The target is the bacterial thiosulfate sulfurtransferase GlpE.

Target sequence (residues named without a prefix): MSTFKHLSVDQAQQLLQDDNCQIVDIRDQQSYSLNHIEGATHLHNENVAGFVDAADKNAPLIVYCYHGNSSQGAAQYFANQGFAEVYSMDGGFEQWRQLYPSVSDN

Starting antibody Fv (heavy chain H: and light chain L:, each numbered sequentially): VH: QVQLVESGGGVVQPGRSLRLSCASSGFTYDDPPMHWVRQPPGKGLEWVAFIWSDGSIKYYSDSVKGRFTISRDNSKNTVYLQMNSLRAEDTALYYCARPEEDDIFSTLFAYWGQGTLVTVSS VL: EIVLTQSPSSLSASVQDRVTITCRASQVISIFLAWFQQKPGKAPKLLIYAGTLLQSGVPSRFRGSGSGTDFTLTISSLQPEDFATYYCQQYLNNPFTFGGGTKVDIK

In silico complex, binder last:
Amino acid sequence: MSTFKHLSVDQAQQLLQDDNCQIVDIRDQQSYSLNHIEGATHLHNENVAGFVDAADKNAPLIVYCYHGNSSQGAAQYFANQGFAEVYSMDGGFEQWRQLYPSVSDN
Amino acid sequence: QVQLVESGGGVVQPGRSLRLSCASSGFTYDDPPMHWVRQPPGKGLEWVAFIWSDGSIKYYSDSVKGRFTISRDNSKNTVYLQMNSLRAEDTALYYCARPEEDDIFSTLFAYWGQGTLVTVSS
Amino acid sequence: EIVLTQSPSSLSASVQDRVTITCRASQVISIFLAWFQQKPGKAPKLLIYAGTLLQSGVPSRFRGSGSGTDFTLTISSLQPEDFATYYCQQYLNNPFTFGGGTKVDIK
Repeated sequence: MSTFKHLSVDQAQQLLQDDNCQIVDIRDQQSYSLNHIEGATHLHNENVAGFVDAADKNAPLIVYCYHGNSSQGAAQYFANQGFAEVYSMDGGFEQWRQLYPSVSDN
Repeated sequence: QVQLVESGGGVVQPGRSLRLSCASSGFTYDDPPMHWVRQPPGKGLEWVAFIWSDGSIKYYSDSVKGRFTISRDNSKNTVYLQMNSLRAEDTALYYCARPEEDDIFSTLFAYWGQGTLVTVSS
Repeated sequence: EIVLTQSPSSLSASVQDRVTITCRASQVISIFLAWFQQKPGKAPKLLIYAGTLLQSGVPSRFRGSGSGTDFTLTISSLQPEDFATYYCQQYLNNPFTFGGGTKVDIK
């Protein structure tokens, strides 16, 4: 039975150093534009299906939200779609921004 | 203990106004988008209005556009629904509801209050 | 506006029966469908979101399935506390809409 794994912010930072790792931000557009993890794809209602269709399902995928709660459900969704290695980042972006750099679209 | 508490319901005549309040407490994320959902007695659920976290964006169902105004005061963790020109069909139990977090995998209505009853009759 | 059609509107079932409720959307809503349980005098309670994902604290006998336009809520072994009205709700686009409800009675 496919399922996701938990990942700490520190573990996520390390995993992201591998060029093959994918990362998605499921927060709202304003929050993403204001500040997000470098390299994160913003997922929203209109592009989630396209992301699933196009993504390399054998590459690691990190999913994050604000606090690490809703990203668990999202990670399970991606595991159900055939992603072989899916992580939900505990603490979410709010913990990430306390410890590591982030980028802005603004 | 997370909690949403609606207040301000009552019995009013058609054409009159009421203002509902929804106070939130105990949540880690204090300023989510907020919704009002109503349920006429013995009937189903109807979404009424939405307000964005900072109050900058508001949406209304067609049945209430022009008559109802949603607003918020984040310093008090409170959302309001100003209901003008009330009609008999506005009679319902009014709930406020919020997501866990504002993202595409959080449903809009993860948490609900107990509801406050509005009865519009002559 | 996206109309959700639930069926059946009501049903009677015995404890430990398998119960199936359907919800059909008038247009494609991808996975953006939630299921709620409501008992008399209580606020609705979230059961399933994103079509198939179980909300924390909800018993595993509840299962959501489907995507696109056709969705199903299944209760694999009905328990006495499951007698309630169930609503589907789409959250793809405003106006956000609910199905008409399905009342599940004990028999």

All structures and outcomes described here are computed predictions, and none has been measured.

What does the first step, H:I104→L + L:S30→D, do to the starting design? The variant far outperforms it in silico and becomes the parent, the design that receives further edits. The start has no reliable placement on GlpE. Now H:L104 in CDR-H3 nestles against the target's I26, L43, H44, V48, A74 and F78 and makes a backbone hydrogen bond with N45, while L:D30 in CDR-L1 hydrogen-bonds to N80. Leucine plausibly suits this mostly hydrophobic pocket and aspartate the polar amide, but neither edit can be credited alone.

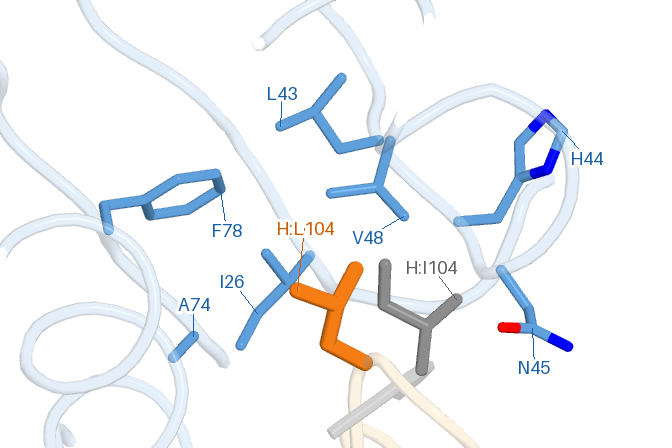
H:I104→L beside I26, L43, V48, A74 and F78, with the old side chain gray, the new one orange and target residues blue. Here and below, any dashes link polar atoms that lie close in one sampled model; the text goes by what most predictions agree on, which may be fewer bonds.

How does H:D102→A + H:L104→V + L:F32→Y + L:L53→M compare? It is far inferior by the score and is dropped, having no dependable pose. Alanine cannot reproduce the hydrogen bonds from H:D102 to S70 and the Y66 backbone, and valine has less reach than leucine. Either could matter, as could altering L:F32 against Y77 or L:L53 against F4 and Q72.

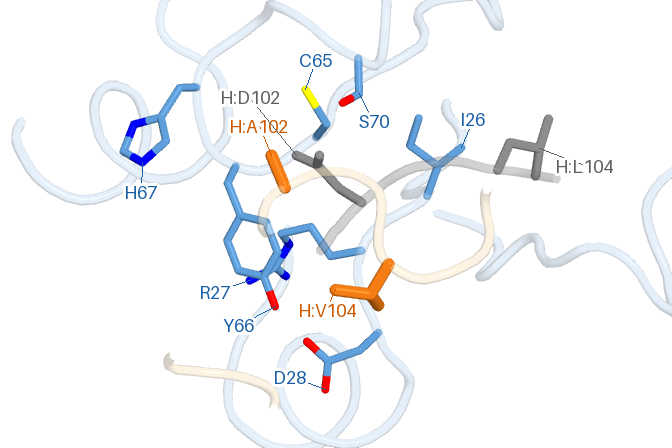
H:L104→V + H:D102→A laid onto the parent's pose, near I26, C65, Y66 and S70.

What follows from H:E100→D + H:L104→I? The pair is expected to hurt greatly, so the parent stays. Again the placement becomes uncertain. H:E100 only grazes S70, whereas H:L104 fills the pocket, which casts suspicion on isoleucine: it matches leucine in size but branches closer to the backbone.

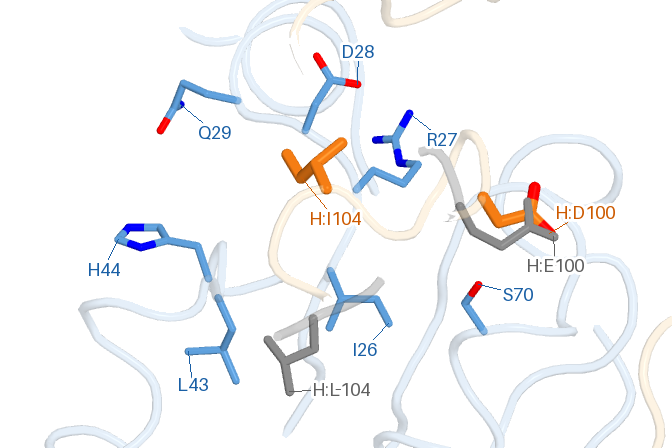
H:L104→I + H:E100→D overlaid on the parent's pose, near I26, L43, H44 and S70.

Where does H:I57→K + L:I31→V + L:Y49→F + L:L53→V land? It is superior by the score, and all four edits are kept. The smaller valines preserve existing packing, L:V31 with Q76 and Y77 and L:V53 with F4 and Q72. Framework position L:49 loses its hydroxyl and trades a hydrogen bond to the N69 backbone for packing there. H:57 in CDR-H2 has no lasting contact either way. Elsewhere, H:F105 replaces H:L104 against I26 and L:A50 meets G73, so the gain may reflect an adjusted fit.

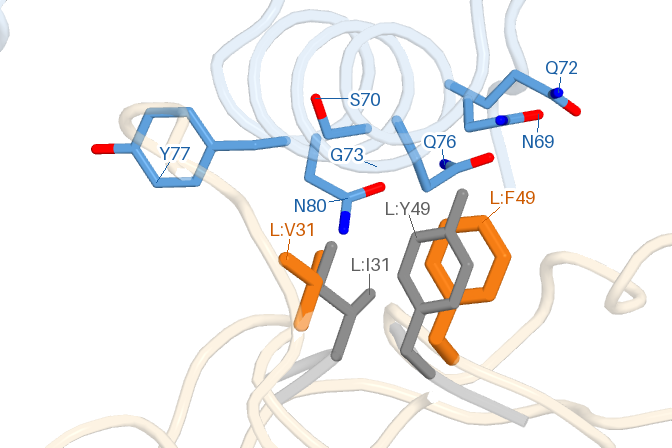
L:I31→V + L:Y49→F with N69, G73, Q76 and Y77.

And L:T52→I, in CDR-L2? This edit is expected to help and is carried forward. Threonine only brushes Q76, while isoleucine packs against it. The larger nonpolar side chain probably closes a gap, since even glutamine offers methylene groups to rest on.

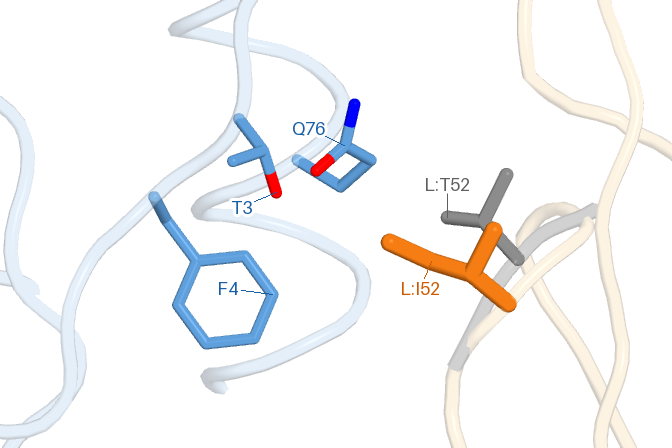
L:T52→I with T3, F4 and Q76.

How does H:D102→L + H:L104→Y fare? It underperforms in silico and is set aside. H:L102 rests against D28 and bonds to Y66 through its backbone, but the S70 hydrogen bond is gone. H:Y104 shifts its backbone bond from N45 to I26 and touches H44, N45 and V48, leaving L43, A74 and F78. Lost polar pairing and a bulky ring may both contribute.

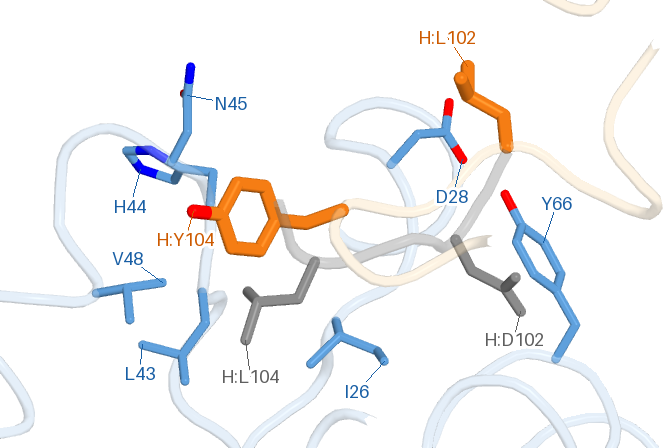
H:L104→Y + H:D102→L with I26, D28, N45, V48 and Y66.

What comes of H:F105→W + L:V31→P? The result is far inferior by the score and is not kept. Both original residues lean on Y77, with H:F105 also reaching V48 and L:V31 reaching Q76 and N80. The binder now shifts, putting tryptophan on A74 and proline on V48 and Y77, and L:I52 leaves Q76. A bigger ring or a more constrained CDR-L1 backbone could drive the move.

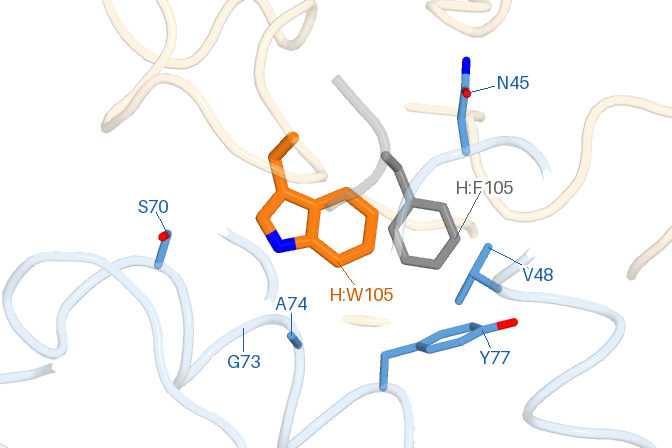
H:F105→W with V48, A74 and Y77.

What is the effect of L:I52→L + L:V53→I? These edits are expected to hurt, and the parent stands. L:52 still meets Q76, L:53 still meets F4 and Q72, and H:D103 adds packing with Y66. The contacts do not explain the decline.

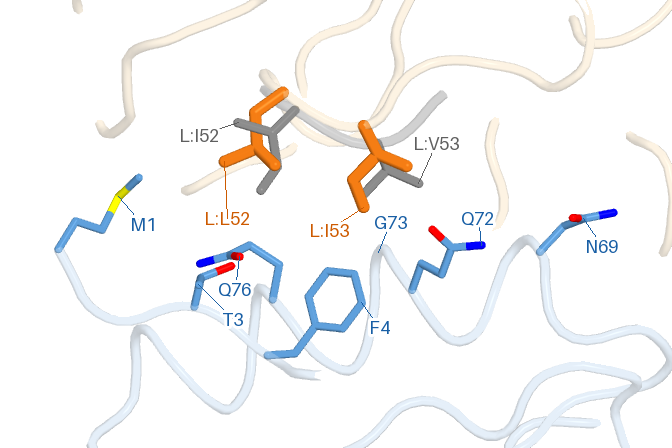
L:V53→I + L:I52→L with F4, Q72 and Q76.

How does the design respond to H:L104→R + L:Q55→L? It underperforms by a wide margin in silico, and both edits are discarded. Arginine touches H44 and hydrogen-bonds to N45 but gives up I26, L43, A74 and F78, consistent with a charge avoiding a greasy pocket. In CDR-L2, leucine also forfeits the hydrogen bond from L:Q55 to N69. New contacts from H:E100, H:E101 and L:F49 apparently do not compensate.

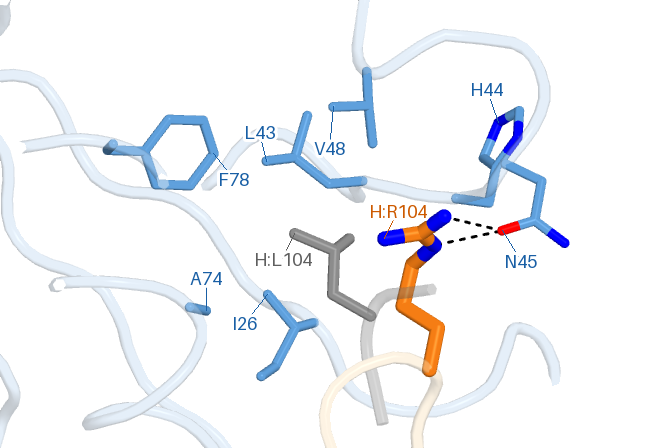
H:L104→R with I26, L43, H44, N45, A74 and F78.

What about L:F96→L, in CDR-L3? By the score it is inferior, so phenylalanine stays. Neither residue holds a contact with GlpE, suggesting an indirect effect: L:V53 loses F4, and although H:D103 gains R27, H:D102 comes near the like-charged D28.

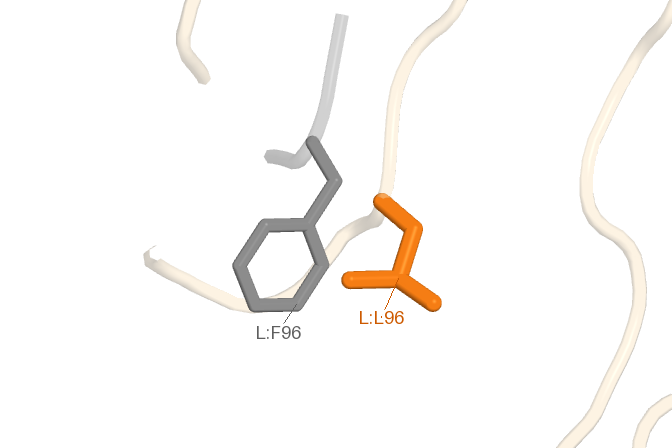
L:F96→L, with no target residue close enough to draw.

What happens with L:D30→S + L:F32→Y? This step is expected to hurt a great deal and is not adopted. L:D30 hydrogen-bonds to N80 and Q81, whereas the shorter serine merely skims Y77. The tyrosine also loses the hold that L:F32 has on Y77. CDR-L1 seems to loosen its grip on this helix, though the two effects cannot be separated.

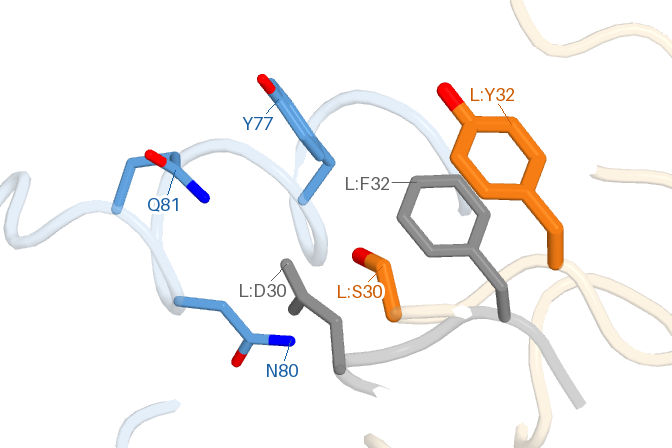
L:D30→S + L:F32→Y with Y77, N80 and Q81.

How does L:N94→F compare? It is about level with the parent, which is retained. This CDR-L3 position makes no persistent contact before or after, so the ring presumably has nothing to grip. Elsewhere H:D103 gains R27, while H:L104 loses L43 and L:F49 loses N69.

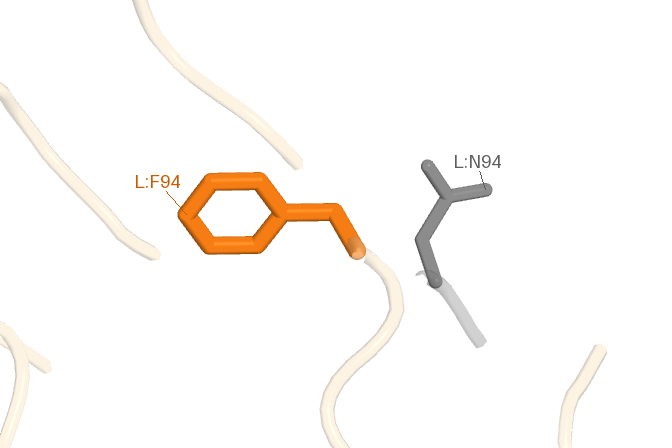
L:N94→F, with no target residue within drawing range.

What does H:L104→I + H:F105→N bring? The variant falls far below the parent by the score and is dropped. Isoleucine retains I26 and A74 but loses L43, H44, F78 and the N45 backbone bond. Small, polar asparagine hardly reaches S70 and G73, where phenylalanine covers V48 and Y77. Reduced hydrophobic burial is a likely cause, and H:D102 again approaches D28.

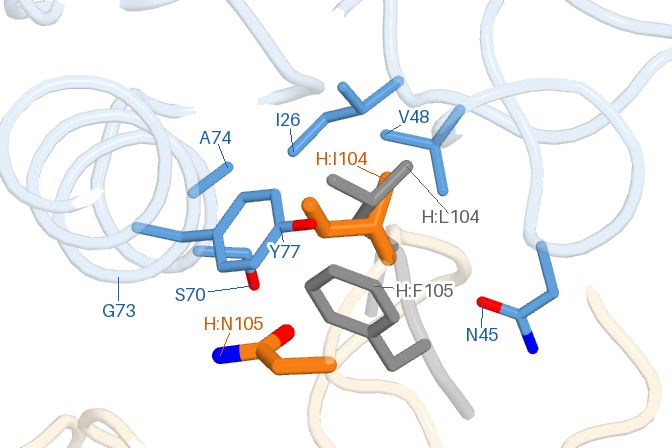
H:L104→I + H:F105→N with I26, N45, V48, A74 and Y77.

And L:V31→I on its own? It underperforms heavily in silico, so valine remains. Valine contacts Q76, Y77 and N80, but isoleucine keeps only Y77. The space against this helix appears too tight for an extra carbon.

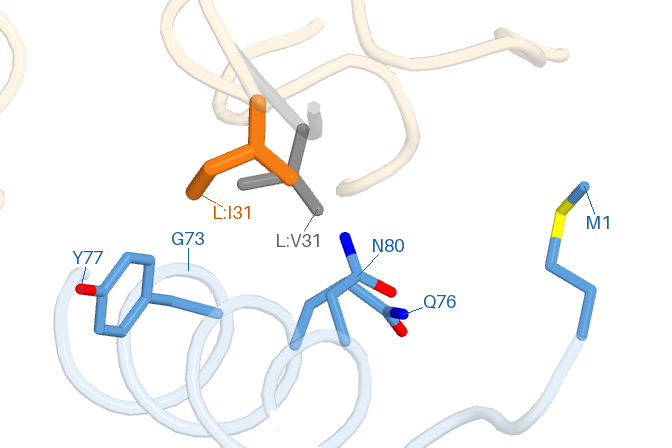
L:V31→I with Q76, Y77 and N80.

Where does H:E101→S + H:F109→M land? It outperforms the parent in silico and replaces it. Glutamate only brushes D28 and Y66, while serine packs against Y66 and removes a negative charge near D28. H:109 has no stable target contact in either form but might influence the shape of CDR-H3, so credit is unresolved. H:E100 gains a hydrogen bond to N69 and H:D103 meets R27, while L:F49 leaves N69. H:L104 loses L43 and now pairs its backbone with I26, and H:D102 only grazes R27 and D28.

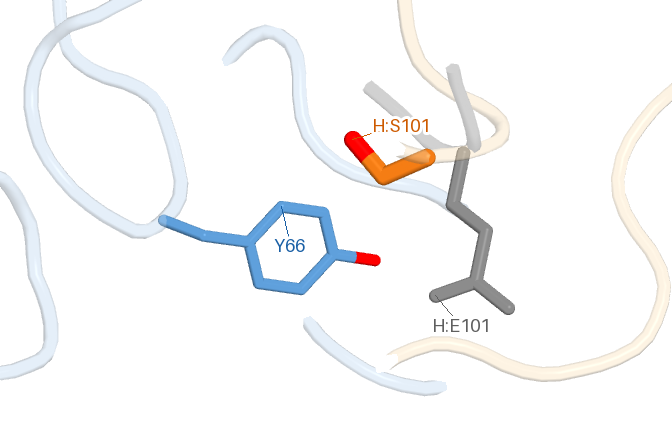
H:E101→S beside Y66.

What does H:E100→Y do? It is expected to make little difference, and glutamate stays. A hydrogen bond to N69 gives way to packing on the same residue, perhaps an even trade. New contacts of L:F49 with Q72 and L:I52 with M1 bring no net advantage.

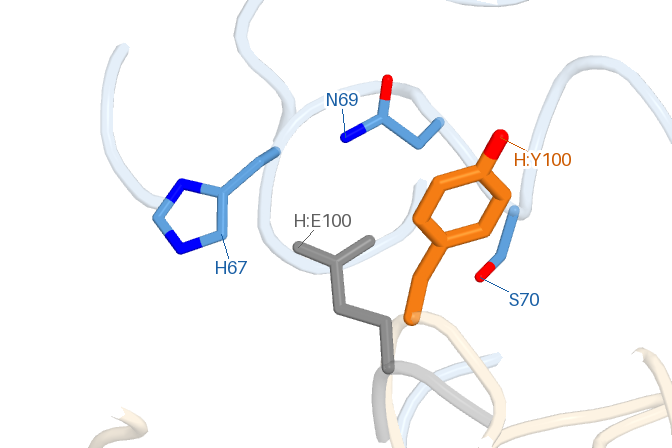
H:E100→Y with H67, N69 and S70.

How does H:E100→R + H:D102→E + H:L104→F + H:F105→L fare? It is far inferior by the score and is not kept. In a shifted pose, H:R100 bonds to S70 instead of N69, and H:E102 engages C65, Y66 and S70. H:F104 spreads onto A74 and Y77, previously covered by H:F105, while H:L105 scarcely reaches N45. H:D103 loses I26 and R27, and L:V31 loses N80. The disturbed packing seems to outweigh the new hydrogen bonds.

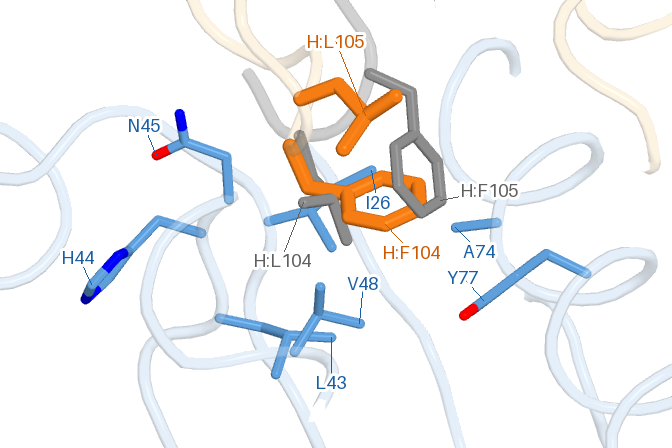
H:L104→F + H:F105→L with I26, N45, V48, A74 and Y77.

The best design overall carries H:I57→K + H:E101→S + H:I104→L + H:F109→M + L:S30→D + L:I31→V + L:Y49→F + L:T52→I + L:L53→V. It far outperforms the start in silico, and its interface is confidently predicted.

Its sequence is: VH: QVQLVESGGGVVQPGRSLRLSCASSGFTYDDPPMHWVRQPPGKGLEWVAFIWSDGSKKYYSDSVKGRFTISRDNSKNTVYLQMNSLRAEDTALYYCARPESDDLFSTLMAYWGQGTLVTVSS VL: EIVLTQSPSSLSASVQDRVTITCRASQVIDVFLAWFQQKPGKAPKLLIFAGIVLQSGVPSRFRGSGSGTDFTLTISSLQPEDFATYYCQQYLNNPFTFGGGTKVDIK

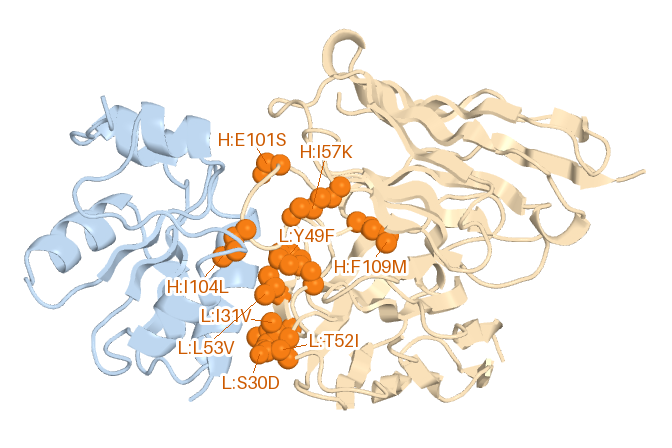
The whole final complex, with GlpE pale blue, the binder pale orange and side chains that differ from the start as orange spheres.

The predictions favor a binder that sets CDR-H3 into GlpE's hydrophobic patch, with leucine at H:104 against I26, H44, N45 and V48, and phenylalanine at H:105 against A74 and Y77. Every variant replacing either underperforms, though always alongside other edits. Polar contacts border this core: H:Y29 bonds to H67, H:D103 to S70 and H:E100 to N69, where tyrosine serves about equally. A small, neutral H:S101 rests on Y66.

On the light chain, they favor aspartate at L:30 for N80 and Q81, with compact valine at L:31 and phenylalanine at L:32 for Y77. Nonpolar residues complete the surface: L:F49 and L:A50 on G73, L:I52 on Q76, and L:V53 on F4 and Q72. They argue against charge, aromatic bulk or branching near the backbone at H:104, a larger residue at L:31 and leucine at L:96, and probably against acidic side chains crowding the target's D28.